# Designing a minibinder against a liver fluke glycolipid transfer protein

The target was the glycolipid transfer protein of the liver fluke Opisthorchis viverrini, or possibly one domain of it. The site lay across several of its helices and adjoining loops. Every structure and binding effect described here was predicted by computation rather than measured.

Target sequence: MEDALKVSNAVRDLNATHLRDMLQQEQTLHLSKKDSSGSVGLLWLKRTYEFLIRTLWHLSQSTSADSMYDIIIKAYDETLTKHHNRLMRHTFKLILHSLPKRSAFIKKLAYDHDGCERQVLSGAANCVKMLQPIVAKLNELLLEFQLEDIS

Starting binder sequence: MEKVYGFLQSLLILALLALIFFPDAKEGKKFYKKAKKAYKKMKKIAKKEAKKKGLDDELEDIAETLDAAFDAIEKKLDEREK

Predicted starting complex, target first:
């Protein structure tokens, strides 16, 4: 959780004006839809953050009846599935079966302390609150340049 | 070709999950290795399709960038194990 927070904080410090300048330059040069472009790269980064936010949210709402696969597949279906073909969906699902047990994951986030589940789940919800403004800003920017699907 | 390159970028994103979702560096490294293996397999498929369409030079440039990104993630995961 702390590593994800550090990555989130670094992304939050990015200057949106510089991202806008890149998007505008590529659109002017008719490069923005090219797979190698910064615009397409930013689109997929934003989609990944959407997936991470939904994963953390479902973790925060989960109980001991939920597996890590149950938690993450719900987030995947809400965010990335519509952007993946059948082969990619199969690949993602196979890899997601390699996730640790929920109890082991929570215990590791609590630094092997027992009885810290509530604090871990609350921390996940707080990470969602910190990440959402960054992702919303990225999404608004990508929509402005007609790079993201409206549906 | 948009779907091909976005597809390869999605596999890099999957590898990045190892840094974000796994506080245990050893378990994160195991997850990363599964994502890297999938990336190598999908990259091979993508190169065959790009060659058929005459786009193999562009895909090779993208693959070099993505290979470097995977290596950077792996280096960060190795640092976390220490």
């Amino acid at each position: 959780m702390e590593d994800a927070l550090k990555v989130s904080n670094a992304v939050r410090d990015l200057n949106a004006t510089h991202l806008r300048d890149m998007l505008q330059q590529e659109q002017t040069l008719h490069l923005s839809k090219k797979d190698s472009s910064g615009s397409v790269g930013l689109l997929w980064l934003k989609r990944t953050y959407e997936f991470l936010i939904r994963t953390l949210w479902h973790l925060s709402q989960s109980t001991s009846a939920d597996s890590m696969y149950d938690i993450i597949i719900k987030a995947y279906d809400e965010t990335l599935t519509k952007h993946h073909n059948r082969l990619m969906r199969h690949t993602f699902k196979l890899i997601l079966h390699s996730l640790p047990k929920r109890s082991a994951f929570i215990k590791k986030l609590a630094y092997d302390h027992d009885g810290c589940e509530r604090q871990v789940l609350s921390g996940a919800a707080n990470c969602v609150k910190m990440l959402q403004p960054i992702v919303a800003k990225l999404n608004e920017l990508l929509l402005e340049f007609q790079l993201e699907d409206i549906s | 070709m948009e779907k091909v390159y976005g597809f390869l970028q999605s596999l890099l994103i999957l590898a990045l999950l190892a840094l974000i979702f796994f506080p245990d560096a050893k378990e994160g490294k195991k997850f990363y290795k599964k994502a890297k293996k999938a990336y190598k397999k999908m990259k091979k498929i993508a190169k065959k399709e790009a060659k058929k369409k005459g786009l193999d030079d562009e895909l090779e440039d993208i693959a070099e960038t993505l290979d470097a990104a995977f290596d950077a993630i792996e280096k960060k995961l190795d640092e976390r194990e220490k």

The starting design, a helical minibinder of 82 residues, could not be placed on the target with confidence. Each trial made one or more swaps in the current lead, meaning the best design up to that point, and was compared with it.

## The target surface from Leu87 to Phe105

In predicted binding, the first trial, L16E+M42F, was a large improvement over the start and became the current lead. The binder now took up a defined position, with Phe42 of its second helix against the target's Leu87, Met88 and Thr91. A rigid aromatic ring plausibly suited this mostly nonpolar patch. Glu16, in the first helix, made no lasting contact, but because the swaps came together, neither could be given the credit.

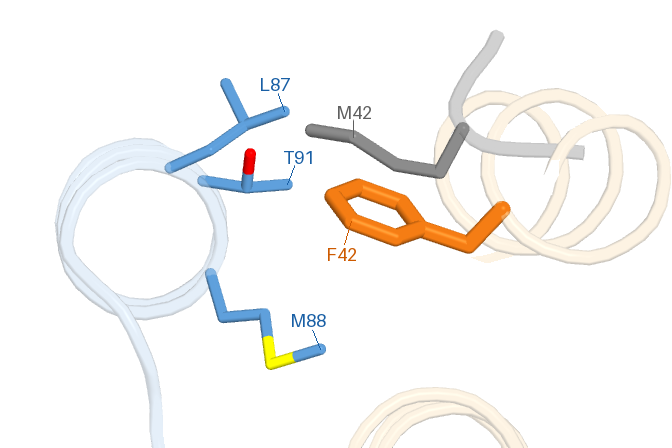
M42F is shown beside the target's Leu87, Met88 and Thr91, with the old side chain gray, the new one orange and target residues blue. These views use one predicted model apiece and draw its polar contacts as dashes; only those that persist from model to model count as bonds in the text.

Against the target, L11I+A35Q made for a much worse binder in the prediction. The binder's Leu11 and Ala35 had only grazed the target's Ile95, yet after the swaps no reliable placement remained. Isoleucine branches nearer the backbone than leucine, and glutamine is far larger than alanine, so either may have disturbed how the binder's helices fitted together.

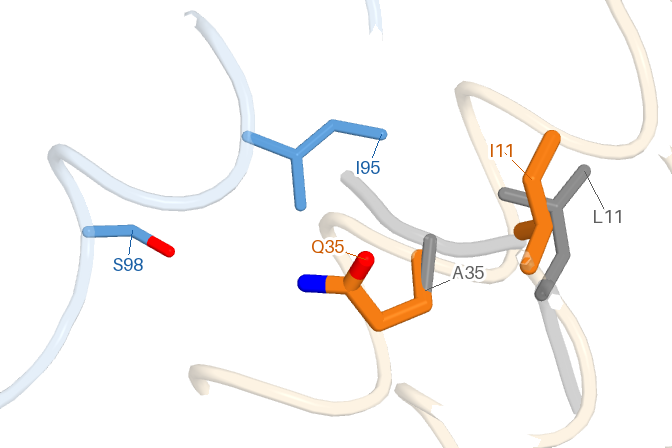
A35Q and L11I are shown with the target's Ile95 and Ser98.

For L14F+F21L, computed binding was much lower. Both positions lay in the first helix. The binder's Phe21 had reached the target's Met68, Ile72, Leu99, Pro100 and Phe105, whereas leucine retained only Phe105. At binder position 14, phenylalanine kept the target's Phe92 but exchanged Ile95 for Phe51 and Leu96. The binder's Glu58 also stopped packing against the target's Ser36. The smaller side chain at 21 probably left a hydrophobic pocket underfilled, though neither swap was tested alone.

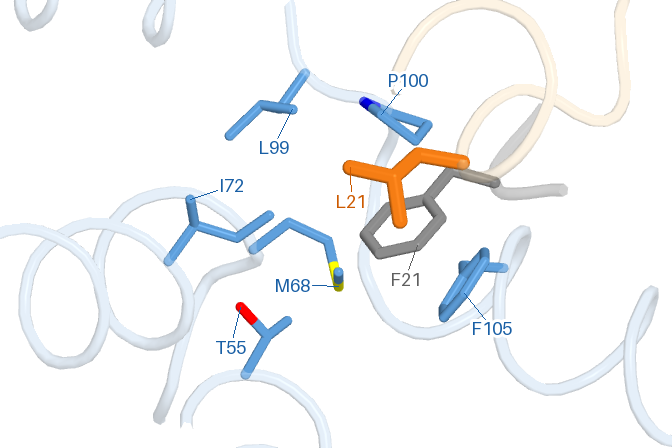
F21L is shown among the target's Thr55, Met68, Ile72, Leu99, Pro100 and Phe105.

## The rim of the site and the binder's helices

In modelled binding, K3V+A35D was a step backward from the current lead. Near the binder's N-terminus, Lys3 had brushed the target's Trp44, His83 and Met88, and valine settled against Met88. Aspartate at binder position 35 grazed the target's Ile95 as alanine had, but put a charge beside a nonpolar group, a possible cost. Farther away, the binder's Phe21 lost the target's Met68, Ile72 and Leu99.

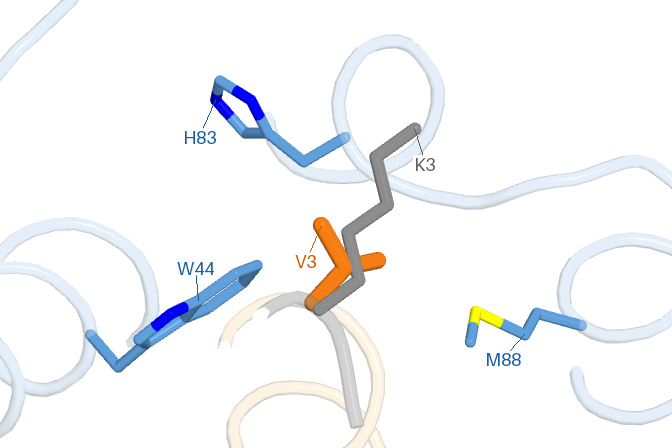
K3V is shown with the target's Trp44, His83 and Met88.

K53H+R80A made for an essentially unchanged binder in the prediction and was not kept. Binder position 53 had no persistent target contact with either side chain. Alanine at 80, in the third helix, removed a positive charge near the target's Lys108, and the backbone of the binder's Leu19 and Phe22 gained hydrogen bonds to that lysine. These seemingly favorable changes brought no net benefit.

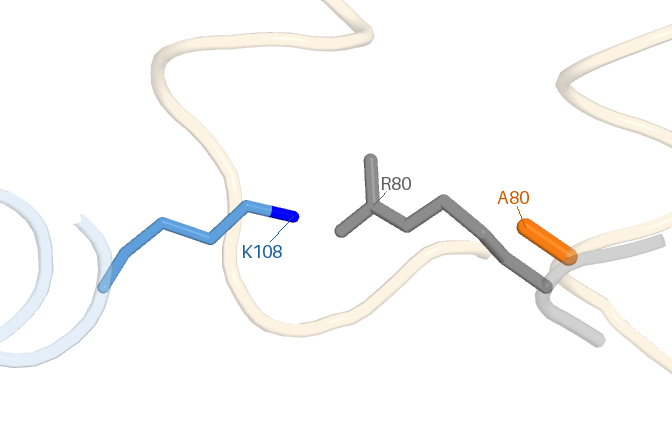
R80A is shown with the target's Lys108.

For L14R+I62V, predicted binding was far lower, and the binder no longer had a dependable position. Its Leu14 had rested on the target's Phe92 and Ile95, and its Ile62 on the target's Ser36. Burying charged arginine among nonpolar side chains is costly and seemed the likelier cause, although shortening residue 62 may have contributed.

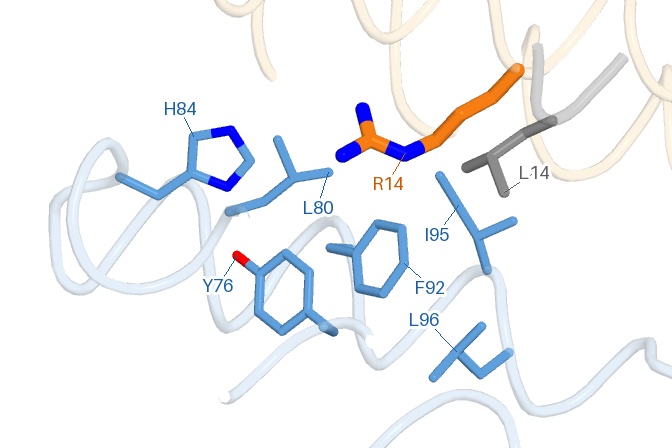
L14R is shown with the target's Tyr76, Leu80, His84, Phe92, Ile95 and Leu96.

In computed binding, Y5F+F31W was a setback relative to the current lead. Binder residue 5 still lay against the target's Asp35 without its hydroxyl, and tryptophan at 31, in the second helix, kept the target's Ile95, Ser98 and Leu99. The losses appeared at the binder's Phe21, which left the target's Met68, Leu99 and Pro100. The bulkier ring at 31 may have crowded its neighbor out of place.

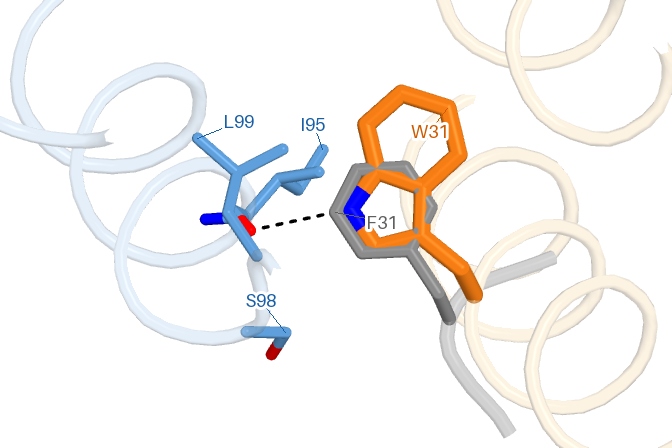
F31W is shown with the target's Ile95, Ser98 and Leu99.

Q9H made for a better predicted binder and became the current lead. Both glutamine and histidine at this first-helix position packed against the target's Trp44, so a new partner did not explain the gain. Histidine's compact, polar ring may simply have fitted better against the tryptophan.

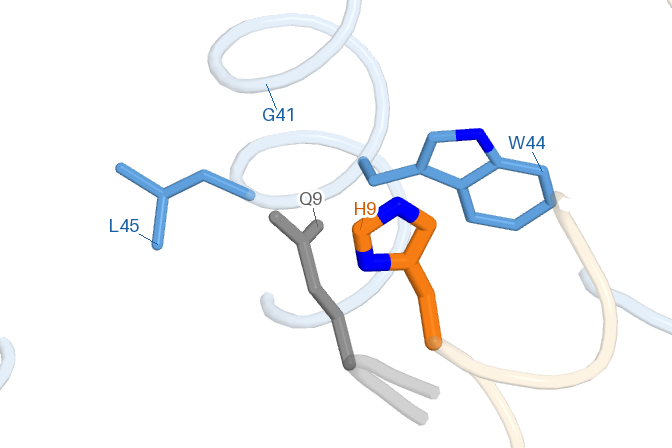
Q9H is shown with the target's Gly41, Trp44 and Leu45.

## Around the target's Ile95, Pro100 and Asp35

For E16M+A38R, modelled binding was much lower. Binder residue 16 remained without a stable target contact. In the second helix, Ala38 had only skimmed the target's Thr91 and Ile95, while arginine pressed against both, and the binder's nearby Phe42 lost the target's Met88. A long, charged side chain may have wedged apart surfaces that alanine allowed to meet, though the loss of Glu16 could also have mattered.

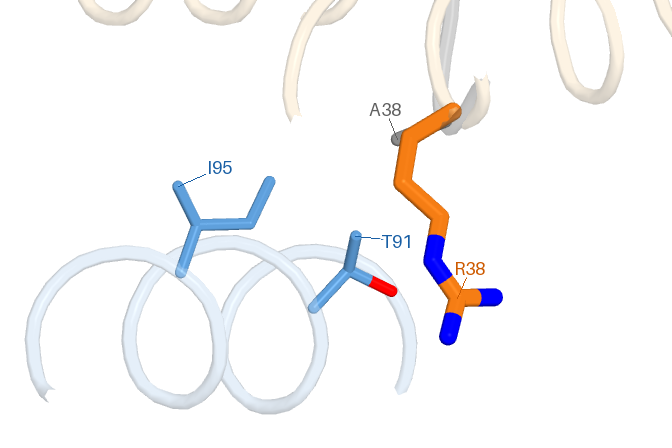
A38R is shown with the target's Thr91 and Ile95.

In predicted binding, V4F+F31V was a large step backward from the current lead. Binder residue 4 touched the target's Met88 before and after. Valine at 31, however, kept only the target's Ser98, giving up Ile95 and Leu99, and the binder's Phe21 lost the target's Met68, Ile72 and Pro100. Valine was probably too short to cover this hydrophobic surface.

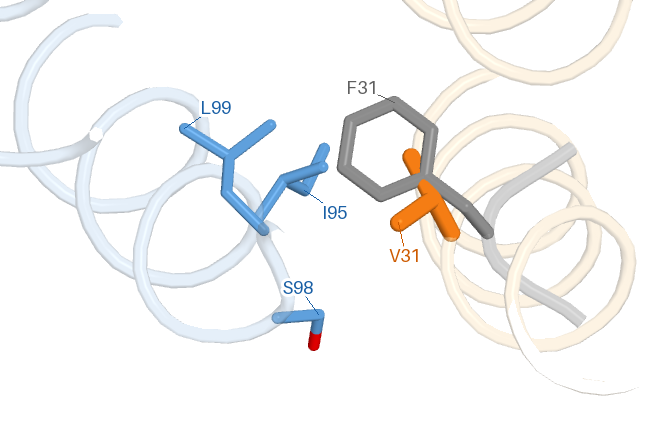
F31V is shown with the target's Ile95, Ser98 and Leu99.

Against the target, F22D+E58H made for a worse binder in the model. Phe22, in the loop after the binder's first helix, had covered the target's Leu99 and Pro100. Aspartate abandoned them and sat near the like charge of the target's Asp112. In the third helix, Glu58 had packed on the target's Lys34 and Asp35 and, despite the latter's negative charge, hydrogen-bonded to the backbone of Asp35 and Ser36. Histidine merely rested on Ser36.

Elsewhere, the binder's Ile20 gained the target's Phe105, but His9 lost the target's Trp44 and Phe21 lost its Ile72 contact. Either swap could have accounted for the decline.

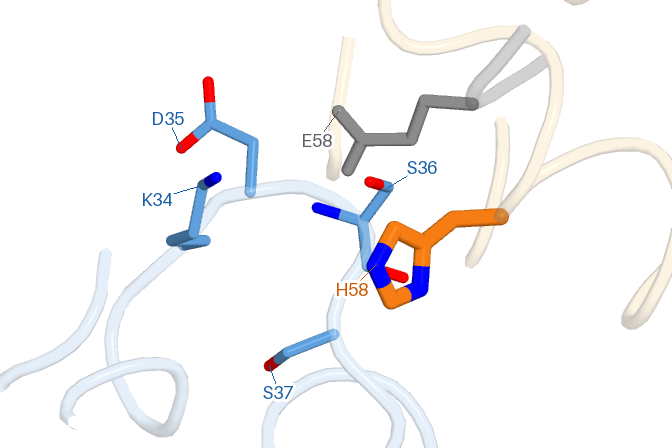
E58H is shown with the target's Lys34, Asp35, Ser36 and Ser37.

For F22L, computed binding was far lower. Leucine kept the target's Pro100 but exchanged Leu99 for Phe105. The whole binder shifted, and its Phe21 came away from the target's Met68, Ile72 and Pro100. This single swap showed that hydrophobicity was not sufficient at position 22, where the flat ring probably helped to seat the adjacent Phe21.

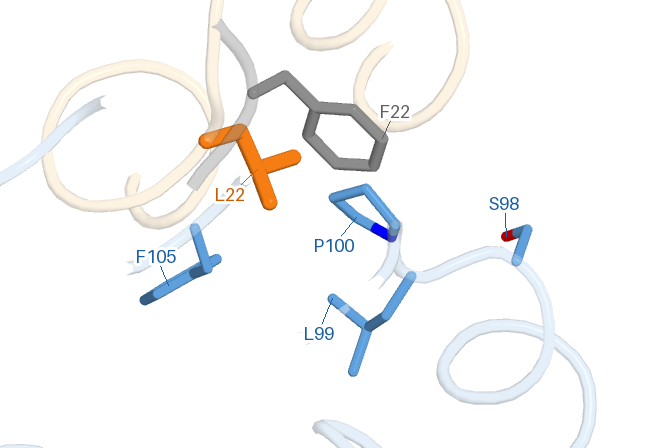
F22L is shown with the target's Ser98, Leu99, Pro100 and Phe105.

## Along the interface from the target's Trp44 to Lys108

In modelled binding, H9F+E16D fell short of the current lead. Phenylalanine kept the target's Trp44 and added Gly41, while aspartate at 16, like glutamate, found no lasting partner. The binder's Lys3 gained the target's His83, and its Ile62 lost the target's Asp35. The contacts offered no clear explanation. Position 9 may have preferred a smaller, polar ring, or aspartate, a poor helix former, may have weakened the first helix.

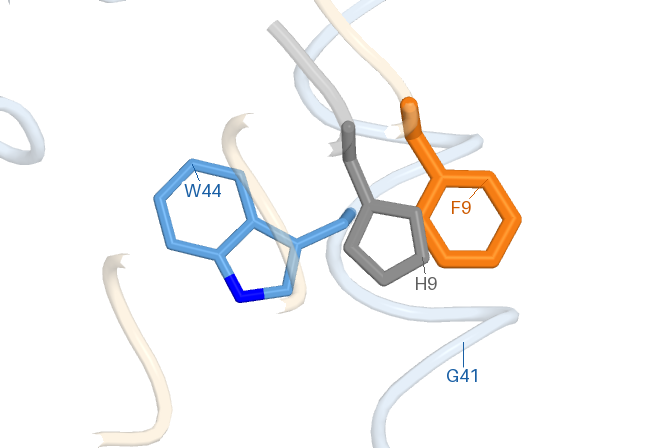
H9F is shown with the target's Gly41 and Trp44.

L17F+F31L made for a worse predicted binder. In the first helix, Leu17 had lightly touched the target's Leu52 and Leu96, and phenylalanine packed more fully, against Phe51 and Leu52. Leucine at 31 held the target's Ile95 and Ser98 but missed Leu99, and the binder's Phe21 lost the target's Met68. Closer packing at one position had not improved the design as a whole.

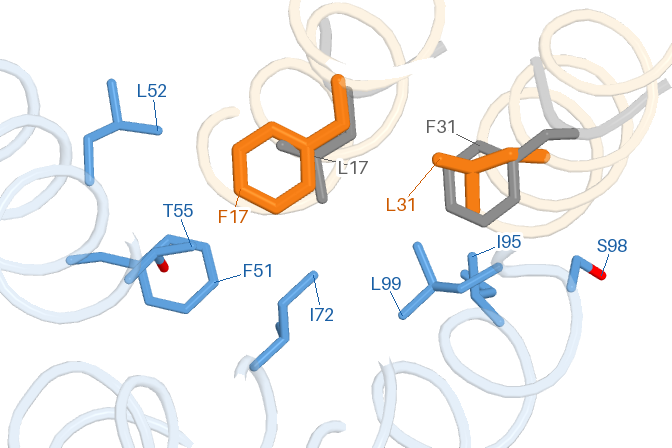
F31L and L17F are shown with the target's Phe51, Leu52, Thr55, Ile72, Ile95, Ser98 and Leu99.

For F22I+E58Y, computed binding was lower. Isoleucine retained the target's Pro100 but not Leu99. Tyrosine gave up glutamate's hydrogen bonds to the target backbone and only grazed the target's Lys33. The binder shifted, separating its Ser10 from the target's Phe92 and its Phe21 from the target's Met68 and Ile72. The result again suggested a need for a ring at 22, a carboxylate at 58, or both.

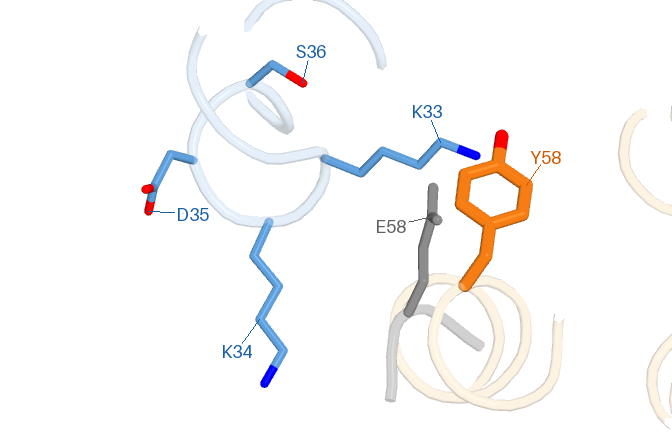
E58Y is shown with the target's Lys33, Lys34, Asp35 and Ser36.

In predicted binding, F31L alone was a step backward from the current lead. Leucine again kept the target's Ile95 and Ser98 and lost Leu99. This swap therefore needed no help from L17F to cause a decline. Together with the valine and tryptophan trials, it suggested that phenylalanine had the reach to span this patch without excess bulk.

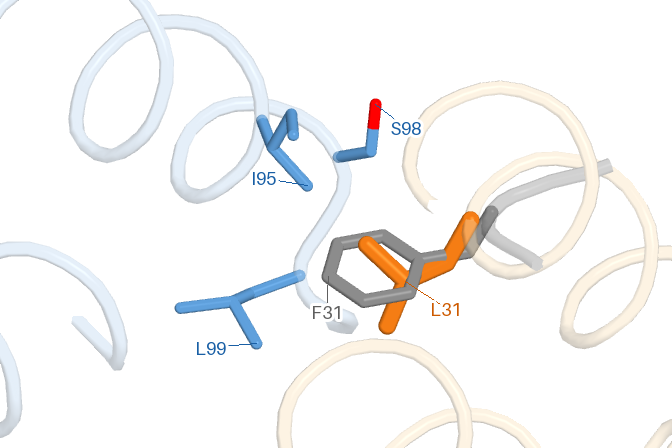
F31L is shown with the target's Ile95, Ser98 and Leu99.

Against the target, F7D+K76L made for a better binder in the prediction and became the current lead. The binder's Phe7 had packed on the target's His84, Met88, Thr91 and Phe92, while aspartate kept only Met88. Binder residue 76, in the third helix, had no regular target contact before or after.

The binder's Val4 and Tyr5 gained backbone hydrogen bonds to the target's Asp35, and Tyr5 also reached Val40. The binder's Glu58 no longer lay near the charge of Asp35, while its Val4 left the target's Met88 and its Ser10 left the target's Phe92. Removing a bulky ring may have let the start of the first helix settle toward the target's loop, although Leu76 could have helped through the binder's own fold.

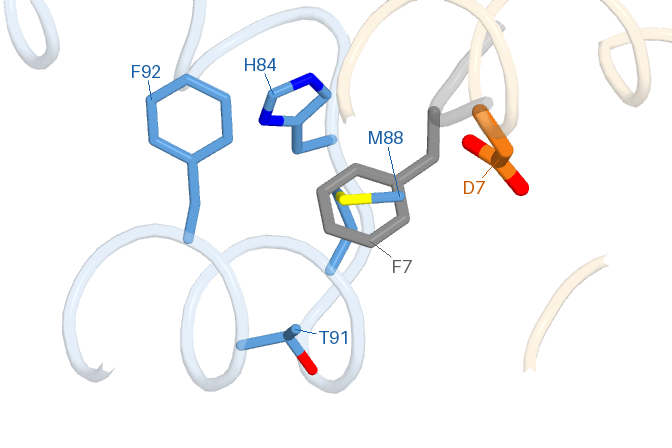
F7D is shown with the target's His84, Met88, Thr91 and Phe92.

For R80N, modelled binding held steady, and the swap was not kept. Neither arginine nor asparagine made a persistent target contact in this design, consistent with a tolerant position outside the interface.

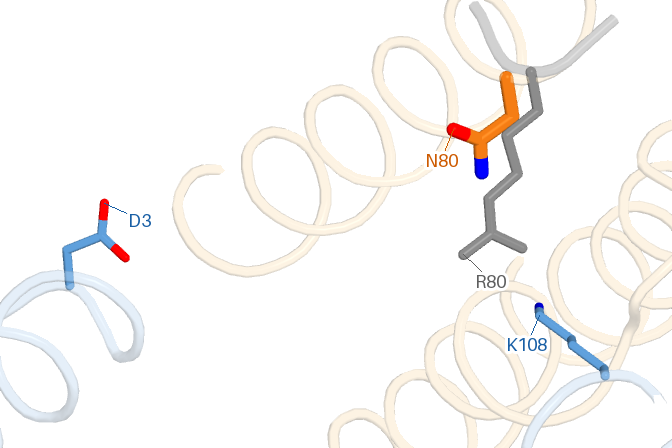
R80N is shown with the target's Asp3 and Lys108.

## The complex as a whole

The best design carried F7D+Q9H+L16E+M42F+K76L. It was predicted to bind far better than the start, with a confidently modelled interface.

Final binder sequence: MEKVYGDLHSLLILAELALIFFPDAKEGKKFYKKAKKAYKKFKKIAKKEAKKKGLDDELEDIAETLDAAFDAIEKLLDEREK

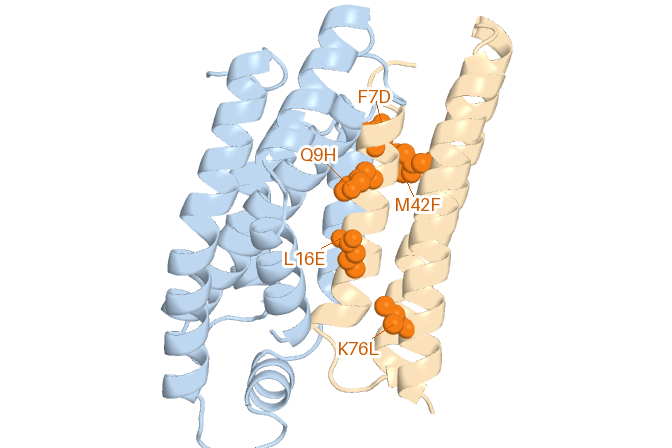
The whole final complex is shown with the target pale blue, the binder pale orange and the side chains that differ from the start as orange spheres.

## What the target asks of a binder

The predictions favored a hydrophobic center with phenylalanine at binder positions 21, 22 and 31. Phe21 lay among the target's Thr55, Met68, Ile72, Leu99, Pro100 and Phe105, Phe22 covered Leu99 and Pro100, and Phe31 spanned Ile95, Ser98 and Leu99. Single swaps supported the rings at 22 and 31, while the case for 21 rested on a paired swap and its repeated loss of contacts in poorer designs. The favored design also placed Leu14 on the target's Phe92, Ile95 and Leu96, and Phe42 on the target's Leu87, Met88 and Thr91.

At the rim, the predictions favored polar groups: His9 against the target's Trp44, and Glu58 and the binder's N-terminal backbone hydrogen-bonded to the target's Asp35 loop. Asp7, Glu16 and Leu76 belonged to favorable pairs, but their separate contributions remained unknown.

The predictions argued against replacing the central phenylalanines with aliphatic side chains or enlarging residue 31. On the weaker evidence of paired swaps, they also disfavored a charge at binder position 14 and larger polar or charged residues in place of the binder's Ala35 and Ala38, all of which faced the target's Ile95.